The starting design is an 80-residue minibinder of three helices, modelled with its first helix lying along a lysozyme from Erwiniaceae.

Target sequence: MKKSGIKKEKAAAIANGARIKGCSAYNFFIMNRDLIGEITEQQQLNLFILTYDEIKKDVERICKDDFTIKKYHPDPNISASLAWNNIPGKIKEVLVDLRYWGDYNPKSRVCLQRMAYAGDLKGFGSVIADRSIWPSVPNDRFKRRVDFYESN

Starting binder sequence: MSEEEKKRADEAFETYDDADDLYYTAKPVFGDKVPPELMEKFERDFKKAYEEVKEKGVENLEAAEKMLEVVKKFLRKVLQ

On that helix, F13 and Y16 meet the target's F67, while D10, D17, D20 and D21 pair with the target's lysine and arginine side chains. The second helix also reaches the target's F67, and the third touches its L35 and I36. All structures and binding outcomes here are computed predictions, not measurements. Each trial alters the incumbent, the best design so far, and every substitution is in the binder.

The first trial, D20M, replaces a first-helix aspartate that forms a salt bridge with the target's R61 but lies near its D65. The variant is predicted to bind better and becomes the incumbent. M20 only grazes those residues, while the binder's D21 takes up the bridge to R61. Relief of repulsion from D65 may contribute.

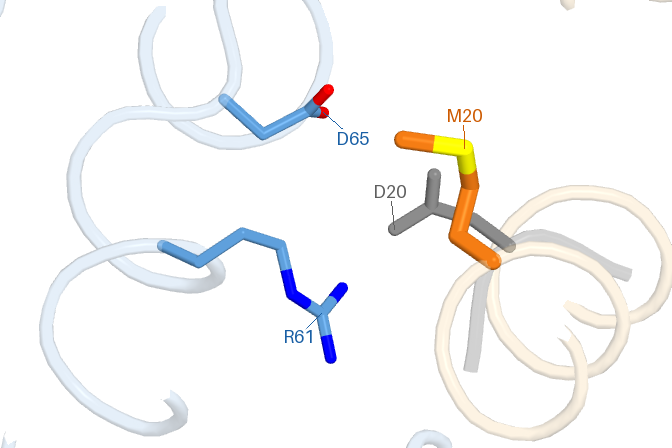
D20M beside the target's R61 and D65, with the old side chain gray, the new one orange and target residues blue. Here and below, any dashes link polar atoms that lie close in one sampled model; some don't hold up in repeat predictions, and the text doesn't count them.

F13V shrinks the first-helix ring that rests against the target's F67, K71 and Y72. The predicted effect is much weaker binding. The binder adopts a different pose, with V13 against the target's P106. Valine probably cannot fill the space the ring occupied.

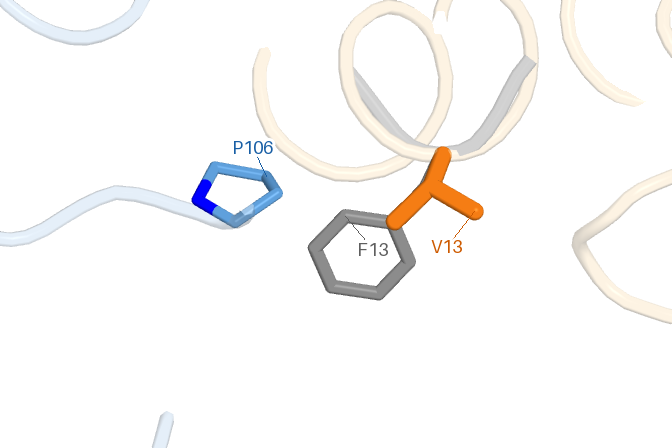
F13V with the target's P106, the old binder overlaid on the new pose.

D21E lengthens the first-helix acid that bridges the target's R61, R99 and R109. Once it is introduced, the binder is predicted to be far weaker. The pose shifts and E21 pairs with R99 alone. The charge is unchanged, which suggests that reach and geometry matter here.

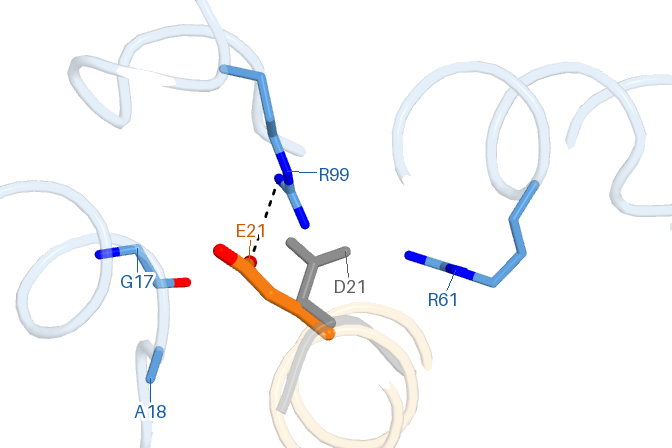
D21E with the target's G17, A18, R61 and R99, the old binder overlaid on the new pose.

Y24T removes a first-helix ring that lies against the target's R61. The variant is expected to associate far less readily than the incumbent. T24 still touches R61 and adds a hydrogen bond to the target's D58, but this apparently cannot replace a broad aromatic face against arginine.

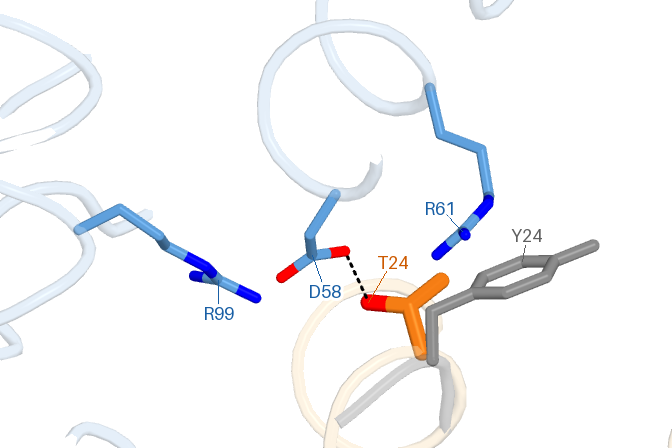
Y24T with the target's D58, R61 and R99, the old binder overlaid on the new pose.

F13H puts a smaller, more polar ring against the target's F67, K71 and Y72. Here the substitution sharply lowers predicted binding. The pose shifts, and H13 retains F67 and K71 but loses Y72. The patch seems to need more hydrophobic surface than histidine offers.

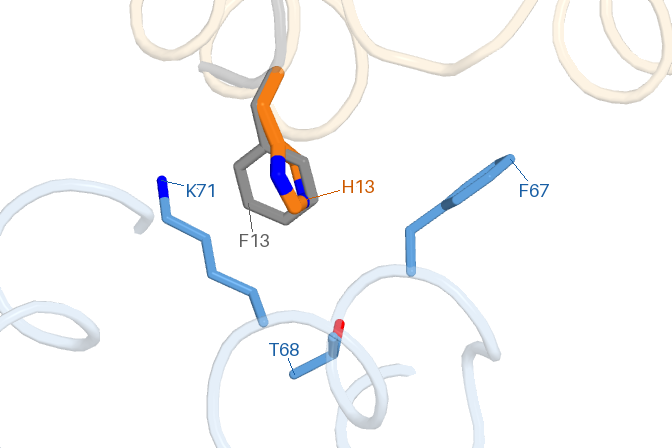
F13H with the target's F67, T68 and K71, the old binder overlaid on the new pose.

F13W/V58H enlarges the same ring and replaces a loop valine that touches the target's F67. When the pair is introduced, modelled binding declines steeply. Both new residues touch F67, and W13 keeps the target's K71 but misses Y72. That loss may matter, as may placing polar histidine against F67, but the trial cannot separate them.

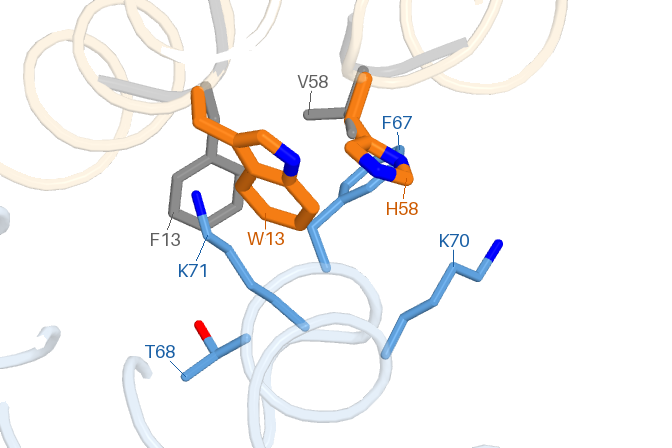
F13W/V58H with the target's F67, T68, K70 and K71, the old binder overlaid on the new pose.

M20V replaces the methionine that brushes the target's R61 and D65. The variant is predicted to bind worse and is dropped. V20 only skims R61, and the pose shifts. These light contacts explain little, though valine's poorer fit to a helix could contribute. Simply being uncharged does not appear to reproduce methionine's advantage.

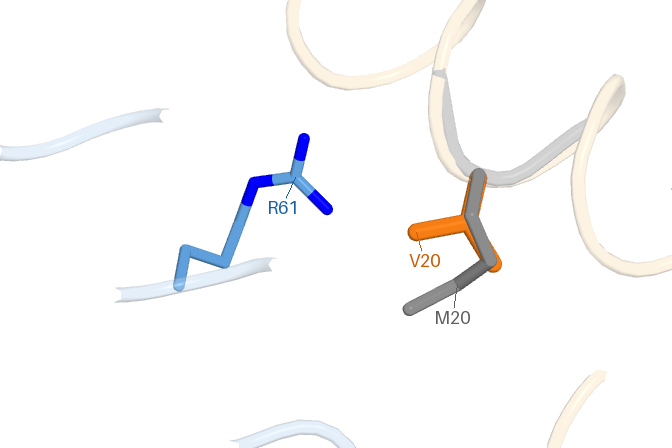
M20V with the target's R61, the old binder overlaid on the new pose.

P28W replaces a first-helix proline that has no stable target contact in the incumbent. The predicted effect is stronger binding, and the variant becomes the incumbent. In a shifted pose, W28 lies against the target's E54 and K57, and the binder's F13 gains the target's T68. The indole may add useful surface against the aliphatic parts of charged side chains, and losing proline may also alter the helix.

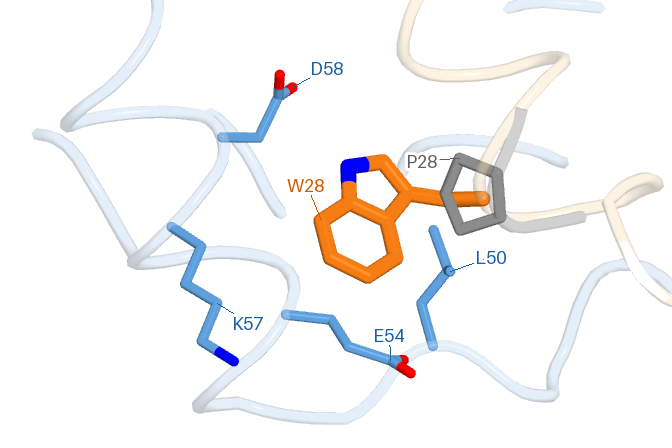
P28W with the target's L50, E54, K57 and D58, the old binder overlaid on the new pose.

E14M/D18E changes two first-helix acids: E14 forms a salt bridge with the target's K107, and D18 touches its P106. With both introduced, the binder is predicted to be tighter, and both are carried forward. The pose shifts, with M14 spreading over the target's P106, K107 and V110 while E18 hardly reaches P106. Hydrophobic packing may outweigh the lost bridge, although neither substitution is tested alone.

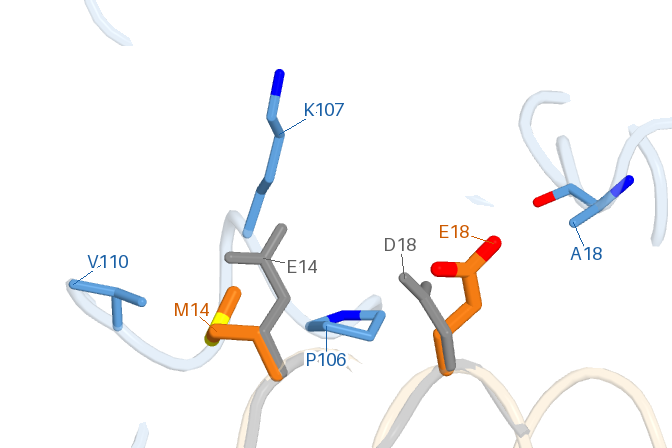
E14M/D18E with the target's A18, P106, K107 and V110, the old binder overlaid on the new pose.

Y16I replaces a first-helix tyrosine that hydrogen bonds to the target's D65 and rests against D65 and F67. The variant is expected to associate much less readily. I16 keeps only F67, and the binder's F13 loses the target's T68. Tyrosine probably suits this spot by offering a ring to F67 and a hydroxyl to the acid.

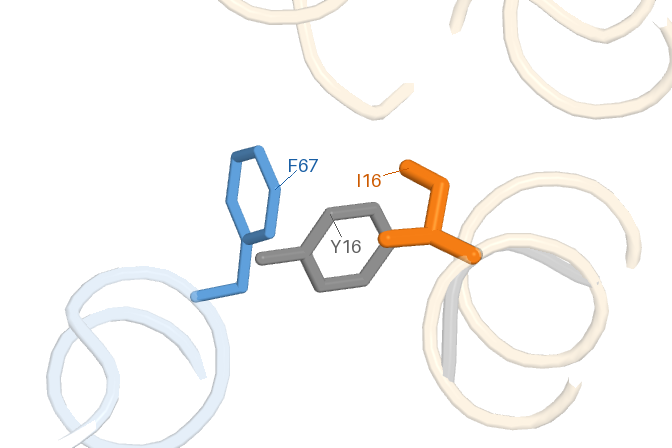
Y16I with the target's F67, the old binder overlaid on the new pose.

Y24D substitutes an acid for the ring against the target's R61. Here the change greatly lowers predicted binding. In a shifted pose, D24 forms a salt bridge with R61 but sits near the target's negative D58. Repulsion may add to the cost, though the result with threonine points to the missing ring as the shared cause.

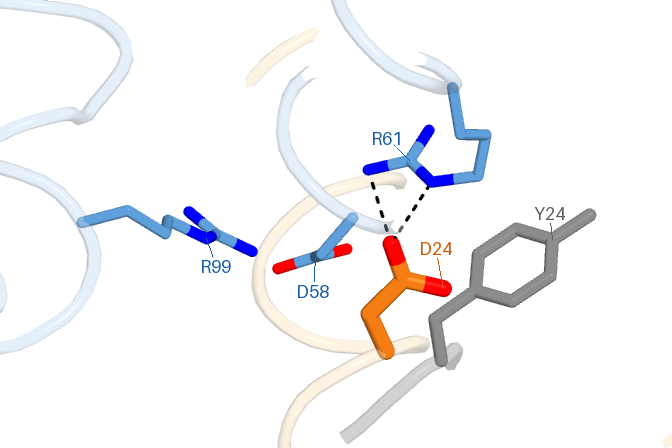
Y24D with the target's D58, R61 and R99.

L75W enlarges a third-helix residue that now has no lasting contact with the target. When it is introduced, predicted binding holds about steady, and the incumbent stays. The pose shifts, but W75 finds no consistent partner either, so its bulk presumably goes unused.

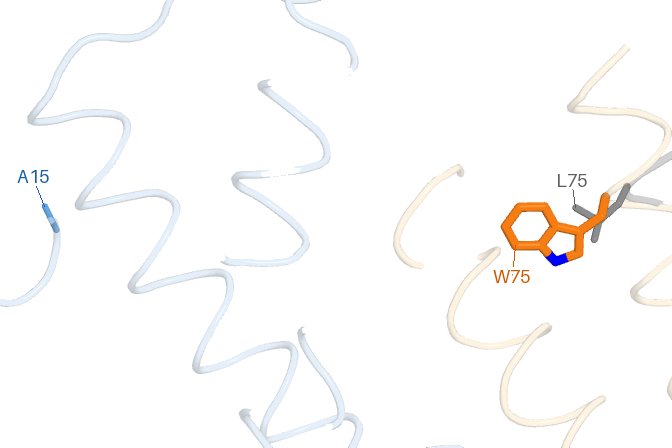
L75W with the target's A15.

D17R/V58F reverses the charge of a first-helix residue that touches the target's P106 and bridges its R109, and enlarges the loop valine beside its F67. The variant is predicted to bind far worse and is dropped. No reliable pose emerges, so new contacts cannot be assigned. Repulsion from R109 is plausible, but this trial alone cannot apportion the loss.

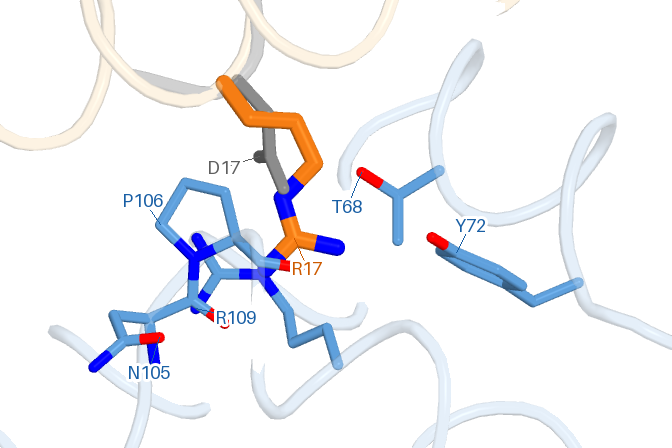
D17R with the target's T68, Y72, N105, P106 and R109, the variant overlaid on the earlier pose.

D21I places a hydrophobic residue where aspartate now bridges the target's R99 and R109. The computed effect is far weaker binding. I21 only brushes the target's D58, R61 and R99, and in the shifted pose the binder's F13 and M14 lose some packing. Together with D21E, this suggests that both the charge and the short length of aspartate count.

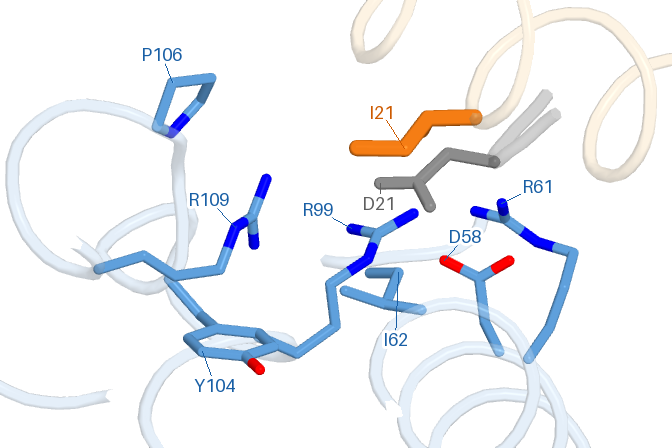
D21I with the target's D58, R61, I62, R99, Y104, P106 and R109.

D17S removes the charge from the residue that meets the target's P106 and R109. Once it is introduced, the binder is predicted to be neither tighter nor weaker, so D17 stays. The pose shifts, and S17 keeps P106 without the salt bridge. That bridge seems dispensable, perhaps because the binder's D21 also pairs with R109.

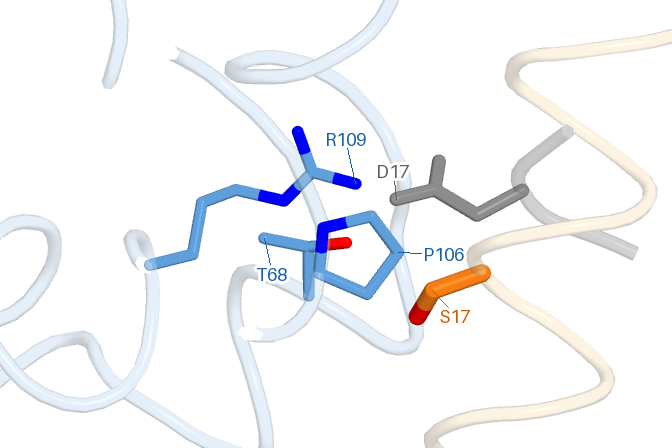
D17S with the target's T68, P106 and R109.

D10N neutralizes the first-helix acid paired with the target's K71. The variant is expected to associate about as readily as the incumbent, which is retained. In a shifted pose, N10 hydrogen bonds to K71, apparently an adequate exchange for the salt bridge.

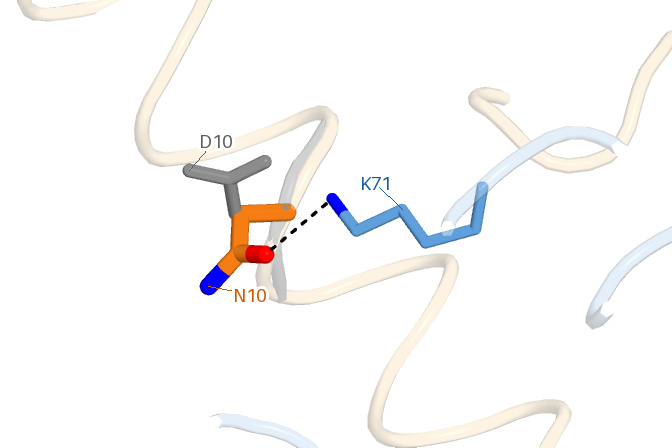
D10N with the target's K71, the old binder overlaid on the new pose.

D17R, now on its own, replaces the aspartate beside the target's P106 and R109. Here the substitution severely lowers predicted binding. Again no pose can be trusted, so D17R suffices for such a loss without V58F. Since serine is tolerated, the likely trouble is arginine's bulk or its positive charge near R109.

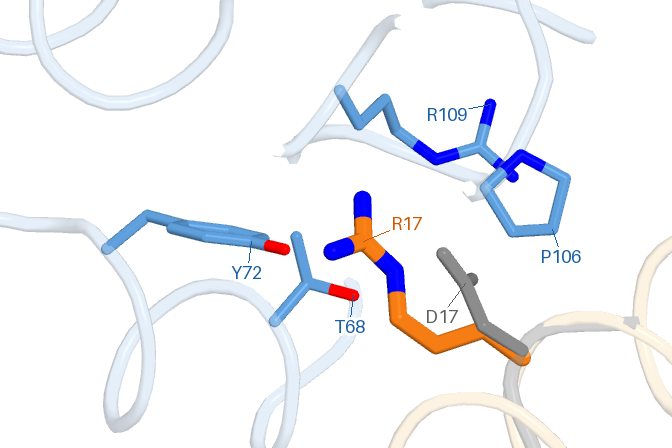
D17R with the target's T68, Y72, P106 and R109, the variant overlaid on the earlier pose.

F13W/W28Q changes the ring against the target's F67, T68, K71 and Y72, along with the tryptophan that now rests on its I55 and D58. When the pair is introduced, modelled binding holds roughly steady, and the incumbent stays. The pose shifts; W13 keeps all of the old ring's partners and hydrogen bonds to Y72, while Q28 scarcely touches the target's E54. A gain at 13 may offset a loss at 28, or both may be neutral. Tryptophan can thus be accommodated at 13, so the earlier loss with F13W/V58H may reflect H58 or the different background.

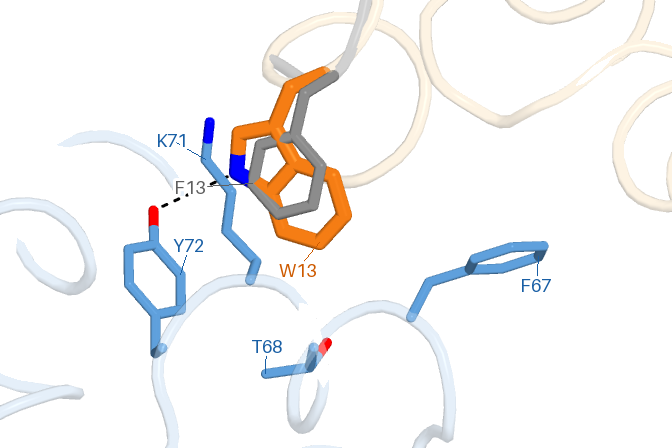
F13W with the target's F67, T68, K71 and Y72, the old binder overlaid on the new pose.

The best design overall is E14M/D18E/D20M/P28W. It is predicted to bind far better than the starting design, with a confidently modelled interface.

Final binder sequence: MSEEEKKRADEAFMTYDEAMDLYYTAKWVFGDKVPPELMEKFERDFKKAYEEVKEKGVENLEAAEKMLEVVKKFLRKVLQ

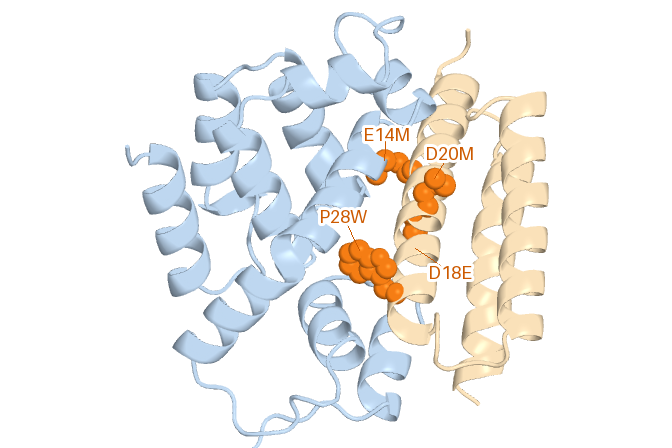
The final complex, with the target pale blue, the binder pale orange and side chains that differ from the start as orange spheres.

The predictions favor an interface carried by the binder's first helix. Position 13 needs a large, hydrophobic aromatic against the target's F67, T68, K71 and Y72. Tyrosine suits position 16, beside the target's D65 and F67, and position 24, against its R61. Position 21 calls for aspartate, paired with the target's R99 and R109. The binder's V53, K54 and V58 complete the packing around the target's F67.

Around this core, the predictions favor methionine at 20, tryptophan over proline at 28, and M14 against the target's P106, K107 and V110, tested only together with E18. Small neutral polar residues are tolerated at 10 and 17, and extra bulk at 75 brings no predicted gain. The changes to avoid are arginine at 17, a longer or hydrophobic residue at 21, and smaller replacements for the rings at 13, 16 and 24.